# Substitutions in a minibinder against an M67 family metallopeptidase

A loop phenylalanine, followed directly by a proline, marked the binding site on this target, an M67 family metallopeptidase from Algoriphagus. The two rings offered a nonpolar surface to a 72-residue helical minibinder.

Target sequence: MLCITSSVFHQLLDEVEMVPEESCGFLFGKTENGDTKICEIMPVSNVSPDNKEVRFLIDGKDFMRAEKLADDNNLNLTGIYHTHLINSAYPSETDRVSAFPNFSYLIIAIPNLKYSDMKFWKLNKSNQFEEEAFRILN

Starting binder: MDYRAEIKRLIEVIKANPNNEEILREVMKEFRILGGFLVQNGLKAELIAEGDPDLKELMDLMREHPGADERH

The two are predicted to dock like this:
Amino acid sequence: MLCITSSVFHQLLDEVEMVPEESCGFLFGKTENGDTKICEIMPVSNVSPDNKEVRFLIDGKDFMRAEKLADDNNLNLTGIYHTHLINSAYPSETDRVSAFPNFSYLIIAIPNLKYSDMKFWKLNKSNQFEEEAFRILN
Amino acid sequence: MDYRAEIKRLIEVIKANPNNEEILREVMKEFRILGGFLVQNGLKAELIAEGDPDLKELMDLMREHPGADERH
């Protein structure tokens, strides 16, 4: 079962609302008995060379920093989040091609720069996204 | 950096150490860092479009060892 803490949920909204470009970052958590709890994030710059309103790109060096942060805090690097400026939390073909196996992908829809929906996605054995059910912990 | 050689190297490390959780965890970290650069430079999209067998094999091997990423 995938969970995010209330602190992470509100921090994500604070990071993404009113930002007129796709924003992104890393998700960190721990897994016990098959249950994953995401409890930390690391916002990063979107370094896409163009069309940041519809594209994001994470600098490869930020993956190095994310792995160090996970190690320093005894957490796992669980996944990546990014925003869509339209009212859709569904992944694009570009999102699928860029995705890693065993990684959770959070897509946050912010139509008119305000949160409307978020969904988690994970690649299946056929390299296609499947939605992951999740809960926000109070 | 020779990204194709790095993909092959990671495959070989996994195959040589299929039950060593510490080594597999380090390979997973290395693959995520490598993958970040592959996405950034556009090479991942090219390798997928070509049906590159080494990238496919590495991704399949990662799916077979999901527990190696987890801290206990």

All structures here were computed, so every effect on binding was a prediction rather than a measurement.

In the starting model, the binder's second helix laid Phe31 against target Phe100, while binder Ile33 and Phe37 covered a target helix around Met64. Binder Lys29 and Arg32 formed salt bridges with target Asp71 and Glu67, respectively. The third and fourth helices and the tail extended the interface. Each mutant was compared with the best design up to that point, called the parent sequence.

## Q40Y and E70T

The Q40Y and E70T mutant scored far below the parent sequence. In helix 2, Gln40 had rested on target Leu57 and Asp59 and hydrogen-bonded to the backbone of target Gly60. Tyrosine kept the packing and reached target Val47 but lost the bond, a plausible cost. In the tail, Thr70 added contact with target Asn76.

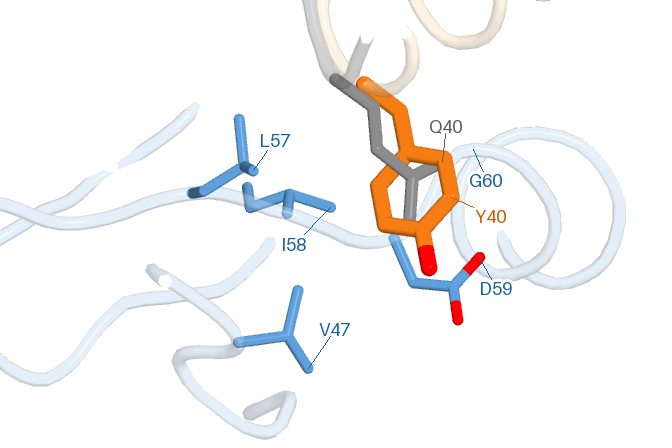
Q40Y, with the old side chain gray, the new one orange, and target Val47, Leu57, Asp59 and Gly60 blue. Each close-up shows one of several predicted models, with close polar atoms joined by dashes; the discussion ignores those that don't recur across predictions.

## G36R and D69E

G36R with D69E gave a large predicted loss, and the binder could not be placed reliably. Gly36 in helix 2 had grazed target Ile58, Gly60, Phe63 and Phe100, perhaps leaving no room for arginine. Asp69 in helix 4 had only brushed target Asn76.

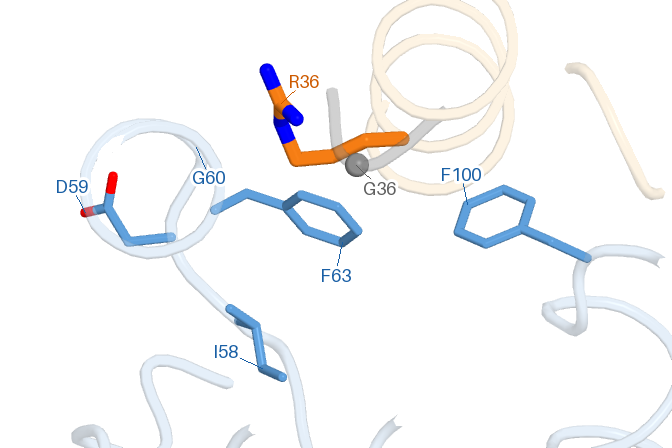
G36R among target Ile58, Gly60, Phe63 and Phe100.

## R32Q and A45L

Together, R32Q and A45L were predicted to destabilize the complex greatly. Glutamine removed the helix 2 charge that had paired with target Glu67, and leucine added bulk to helix 3 beside target Val97. With no dependable binding mode, the cause remained open.

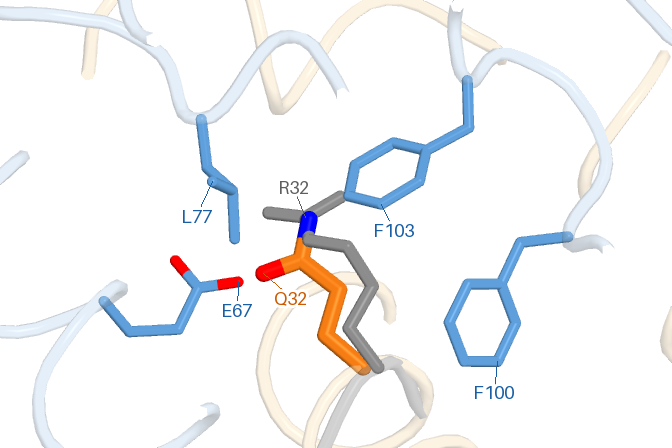
R32Q overlaid on the parent pose, with target Glu67, Leu77, Phe100 and Phe103.

## G36W and Q40Y

Combining G36W with Q40Y brought a large predicted loss and an uncertain placement. Two bulky rings in helix 2, replacing a glycine and a hydrogen-bonding amide, may have crowded the surface around target Gly60.

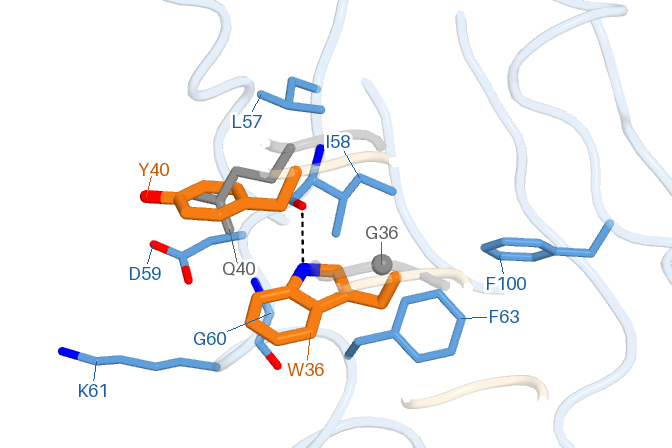
Q40Y and G36W near target Leu57, Gly60, Phe63 and Phe100.

## G36E and K44Y

The mutant carrying G36E and K44Y scored far below the parent sequence and found no convincing position. Lys44 in helix 3 had hydrogen-bonded to the backbone of target Val97, Ser98 and Ala99, a task suited to a flexible amine. Tyrosine may have fitted there poorly, while Glu36 brought bulk and charge toward a largely nonpolar patch.

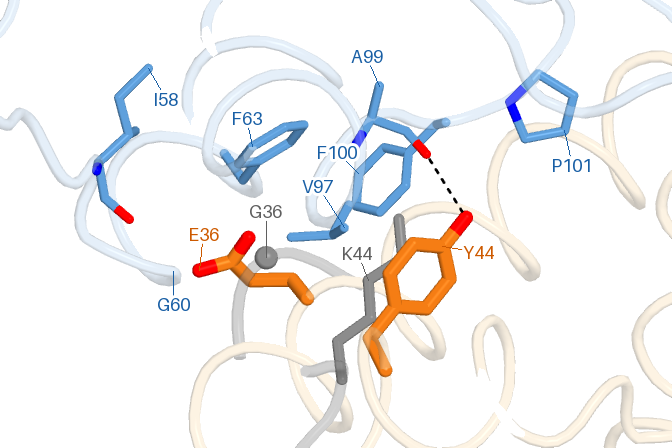
K44Y and G36E with target Gly60, Phe63, Val97, Ala99 and Phe100.

## Q40V and R71N

Q40V and R71N produced a large predicted loss, leaving the binding mode unresolved. Valine's side chain could not hydrogen-bond to target Gly60. In the tail, asparagine lacked the charge and reach with which Arg71 had paired with target Asp71 and bonded to the backbone of target Leu75. Either change could have mattered.

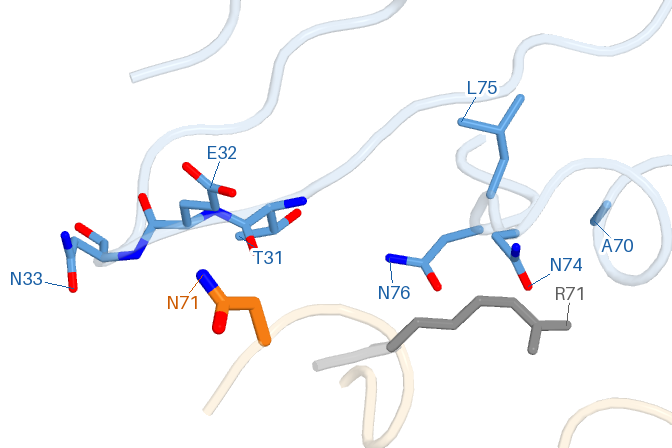
R71N overlaid on the parent pose, near target Thr31, Asn74, Leu75 and Asn76.

## I33E and A45V

I33E plus A45V was predicted to destabilize the complex severely, and no trustworthy arrangement emerged. Ile33 in helix 2 had nestled against target Phe63, Met64 and Glu67, so glutamate would probably face both burial and a like charge. Valine's branching near target Val97 may also have contributed.

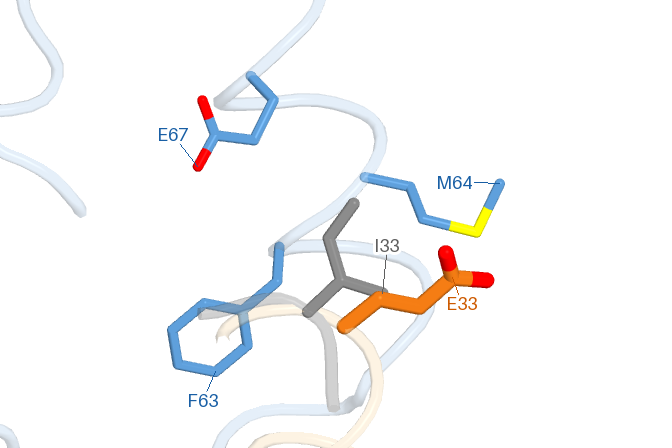
I33E facing target Phe63, Met64 and Glu67.

## F37I and Q40N

With F37I and Q40N, the binder scored far below the parent sequence and could not be positioned with confidence. Both helix 2 substitutions kept the polarity but shortened the side chain. Reach may therefore have mattered, for Phe37 across target Gly60, Lys61 and Met64, or for Gln40 to the target backbone.

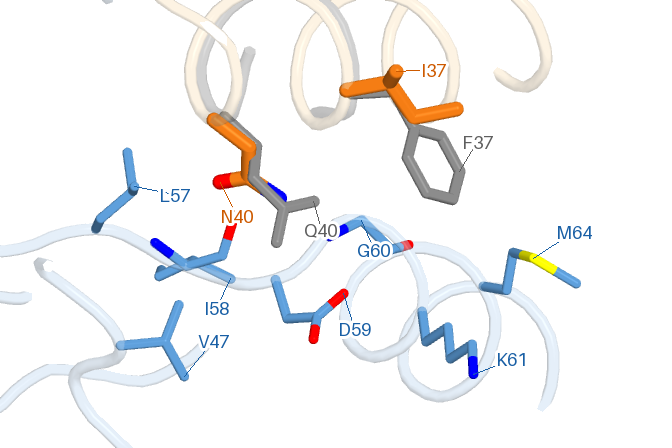
Q40N and F37I beside target Leu57, Asp59, Gly60, Lys61 and Met64.

## I48T and H72N

I48T and H72N yielded a predicted gain, and both entered the parent sequence. In helix 3, Thr48 touched target Val97 more lightly than isoleucine had. Terminal Asn72 skimmed target Asp71 and Asn74, whereas histidine had held no lasting contact.

These faint contacts explained little, so the benefit may have been indirect. Binder Val39 and Lys44 now met target Phe100, and binder Arg63 bonded to the backbone of target Asn124, although Lys44 let go of target Ser98.

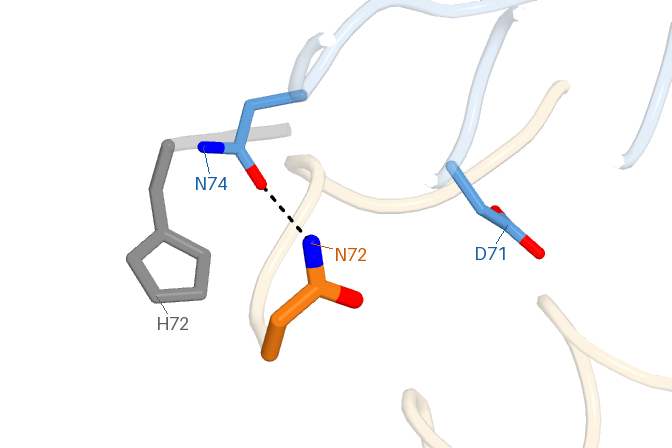
H72N near target Asp71 and Asn74, with the earlier binder overlaid on the mutant pose.

## R32N and K44W

The R32N and K44W mutant scored about level with the parent sequence, which was retained. Asn32 exchanged the salt bridge for hydrogen bonds to target Glu67 and Asn102. Trp44, whose ring can donate a hydrogen bond, kept the link to the backbone of target Val97, lost that to target Ala99, and lay against target Ser98 and Phe100. New packing around target Pro101 and Asn102 may have offset contacts lost along the target helix.

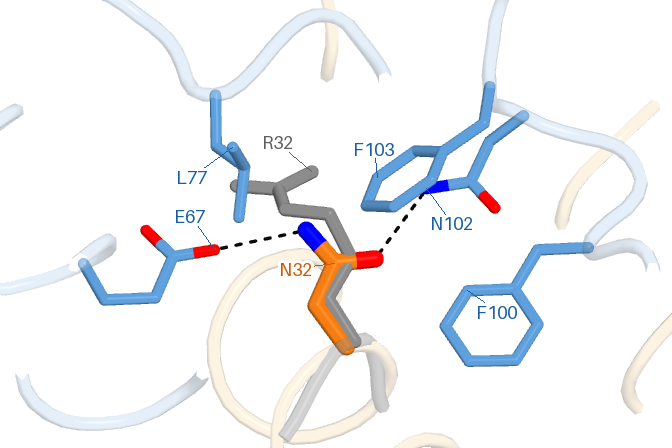
R32N with target Glu67, Asn102 and Phe103.

## R32H and M59F

For R32H with M59F, the predicted loss was large. His32 held target Glu67 by a hydrogen bond instead of a salt bridge, and Phe59 in helix 4 stayed on target Pro101. Binder Phe37, however, came away from target Gly60, Lys61 and Met64, suggesting a cost paid away from the substituted positions.

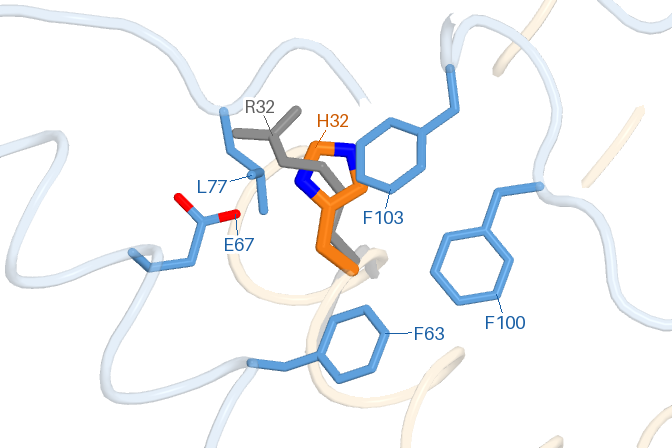
R32H beside target Glu67, Leu77 and Phe103.

## K29N and M59D

K29N and M59D were predicted to destabilize the complex strongly. The binder sat differently, and neither new residue kept a persistent contact. Helix 2 lost its salt bridge to target Asp71, and helix 4 lost its packing against target Pro101, whose nonpolar ring presumably suited methionine better than aspartate.

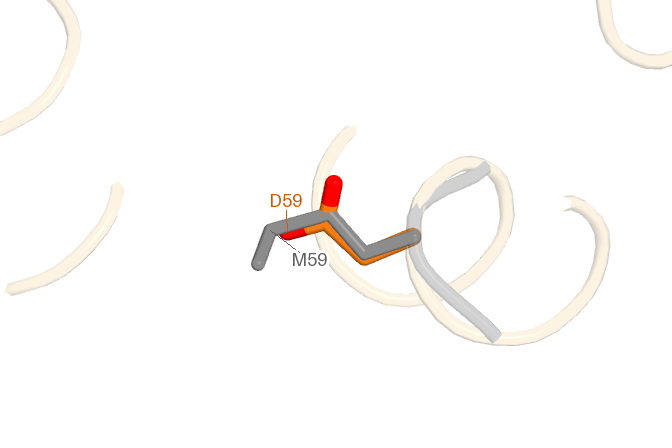
M59D, with the earlier binder overlaid on the mutant pose and no target residue near enough to draw.

## F37L and M62Y

The pair F37L and M62Y scored below the parent sequence. Leu37 still reached target Gly60 but no longer target Lys61 or Met64. In helix 4, Tyr62 preserved methionine's contacts and added packing against target Asn102. Reduced coverage of the target helix seemed the likelier cause, though it was not isolated.

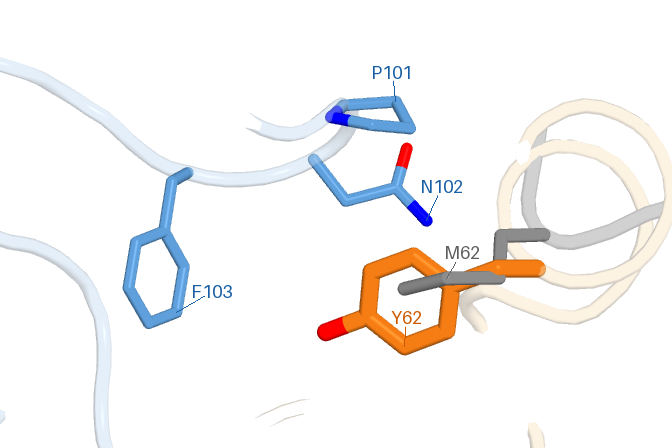
M62Y alongside target Pro101, Asn102 and Phe103.

## K44V and M62H

K44V and M62H led to a large predicted loss. Val44, short and without a side-chain donor, gave up the bonds to the backbone of target Val97 and Ala99, and both it and binder Val39 left target Phe100. His62 gained a bond to the backbone of target Pro101, apparently too little to compensate.

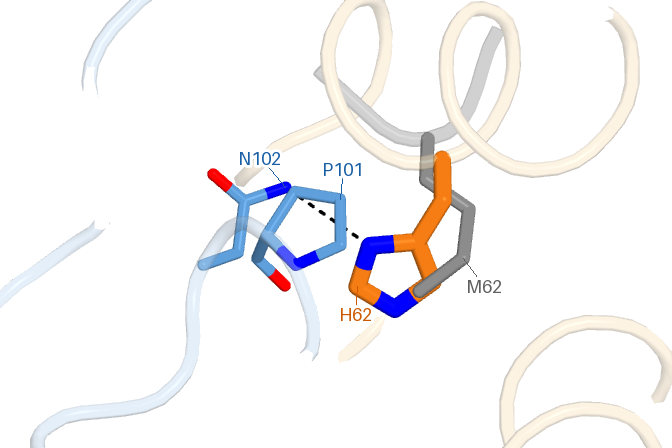
M62H next to target Pro101 and Asn102.

## Q40H and R63K

The Q40H and R63K mutant scored far below the parent sequence, with no reliable orientation. Arg63 in helix 4 had leaned on target Pro101 and Lys125 and hydrogen-bonded to target Asn124 and Asn127. Lysine kept the charge but lacked arginine's spread of donors, while His40 may have missed the backbone of target Gly60.

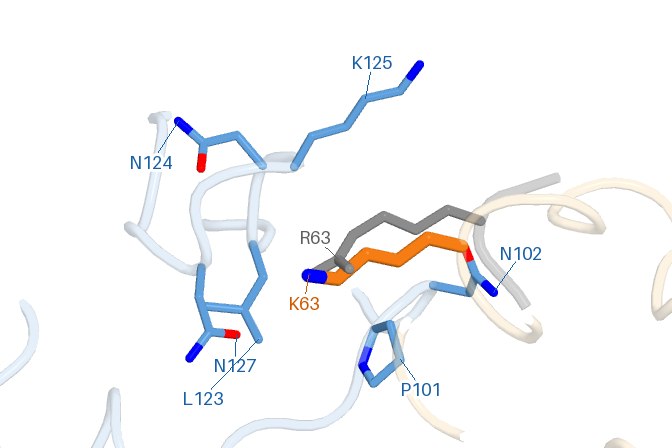
R63K near target Pro101, Asn124, Lys125 and Asn127.

## Q40N and K44L

Pairing Q40N with K44L was predicted to destabilize the complex sharply, and its geometry was uncertain. Both original side chains had hydrogen-bonded to the target backbone. Asparagine may have been too short to do so, and leucine had no polar group to offer.

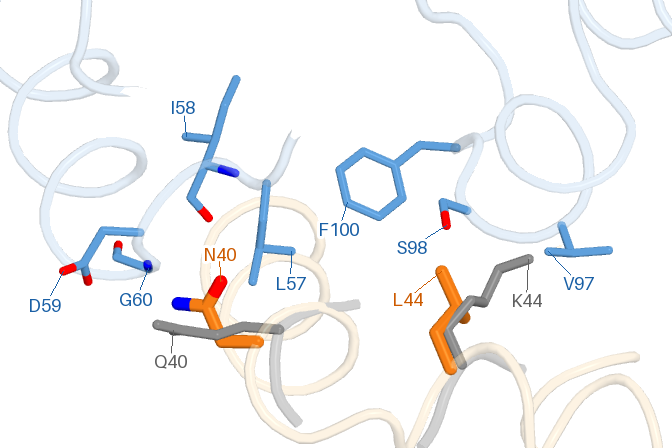
Q40N and K44L with target Leu57, Gly60, Val97 and Phe100.

## G36M and T48I

G36M and T48I caused a large predicted loss, with no settled placement. Isoleucine restored the starting residue beside target Val97, where it had been compatible with a defined interface. This pointed to crowding by Met36 near target Ile58, Gly60 and Phe63, without proving it.

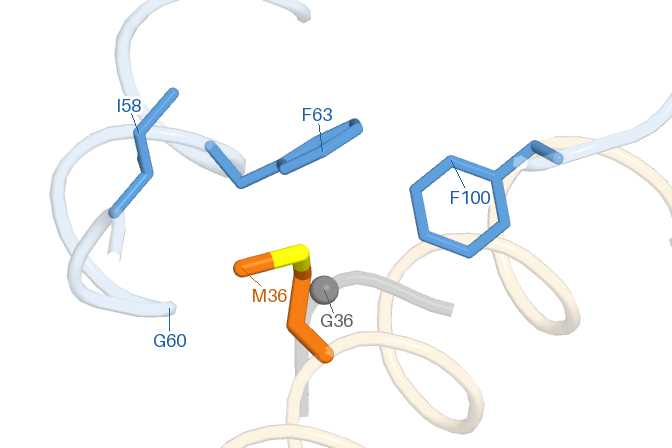
G36M among target Ile58, Gly60, Phe63 and Phe100.

## P66A and E70D

P66A and E70D were predicted to stabilize the complex, and both were carried forward. Ala66 in helix 4 only grazed target Asn102, as proline had. In the tail, Asp70 settled against target Thr31, whereas glutamate had merely brushed target Asn76. Binder Phe31 also gained packing with target Pro101, and binder Arg71 with target Leu75. Removing proline's backbone constraint or shortening the acid may have seated the tail better.

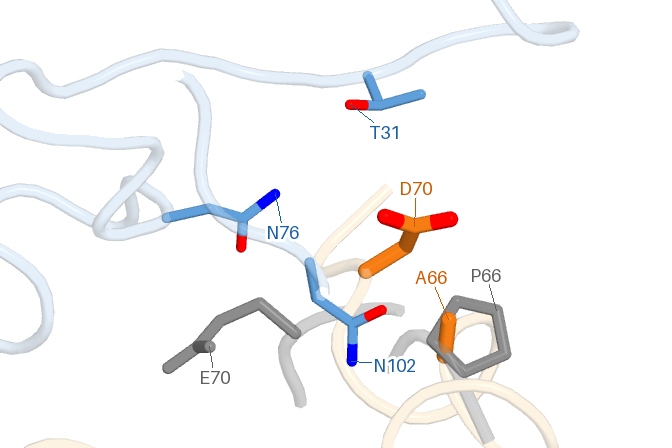
E70D and P66A near target Thr31, Asn76 and Asn102, with the earlier binder overlaid on the mutant pose.

## R32A and K44E

R32A with K44E scored far below the parent sequence and gave no credible binding mode. Alanine could offer target Glu67 neither a salt bridge nor a side-chain hydrogen bond. Glutamate could not replace lysine as a donor to the backbone of target Val97 and Ala99. Both changes may have contributed.

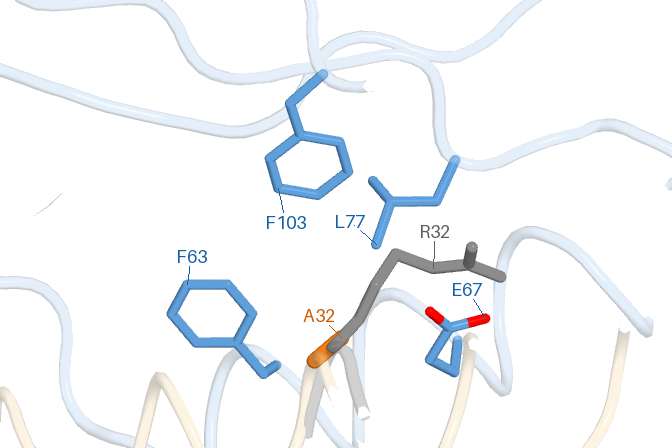
R32A overlaid on the parent pose, with target Phe63, Glu67, Leu77 and Phe103.

## The resulting design

The best design carried I48T, P66A, E70D and H72N. It scored far above the starting binder, and its interface was modeled with confidence.

Final binder: MDYRAEIKRLIEVIKANPNNEEILREVMKEFRILGGFLVQNGLKAELTAEGDPDLKELMDLMREHAGADDRN

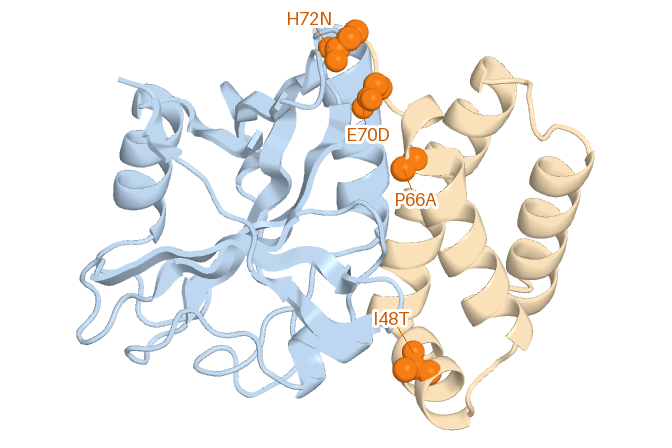
The whole complex, with the target pale blue, the binder pale orange, and side chains that differ from the start as orange spheres.

## What this target wants from a binder

The predictions favored a nonpolar face on binder helix 2, with Phe31 and Val39 against target Phe100, and Ile33 and Phe37 over target Met64. Glycine appeared to suit position 36, since every mutant with a side chain there showed a large predicted loss. In helix 4, Met59 covered target Pro101.

Around that face, the models favored hydrogen-bond donors long enough to reach the target backbone: binder Gln40, Lys44, Arg63 and Arg71. Positive charges at binder positions 29, 32 and 71 complemented target Glu67 and Asp71. Binder Asn32 and Trp44 were tolerated together while keeping hydrogen bonds, although such a bond did not rescue the His32 mutant.

The predicted gains came from smaller side chains at lightly contacting positions on the rim. Because substitutions came in pairs, individual roles remained inferences. Within that limit, the predictions argued against bulk at binder position 36, acids at 33, 44 or 59, a smaller residue at 37, replacing Gln40, or removing the donor at 44.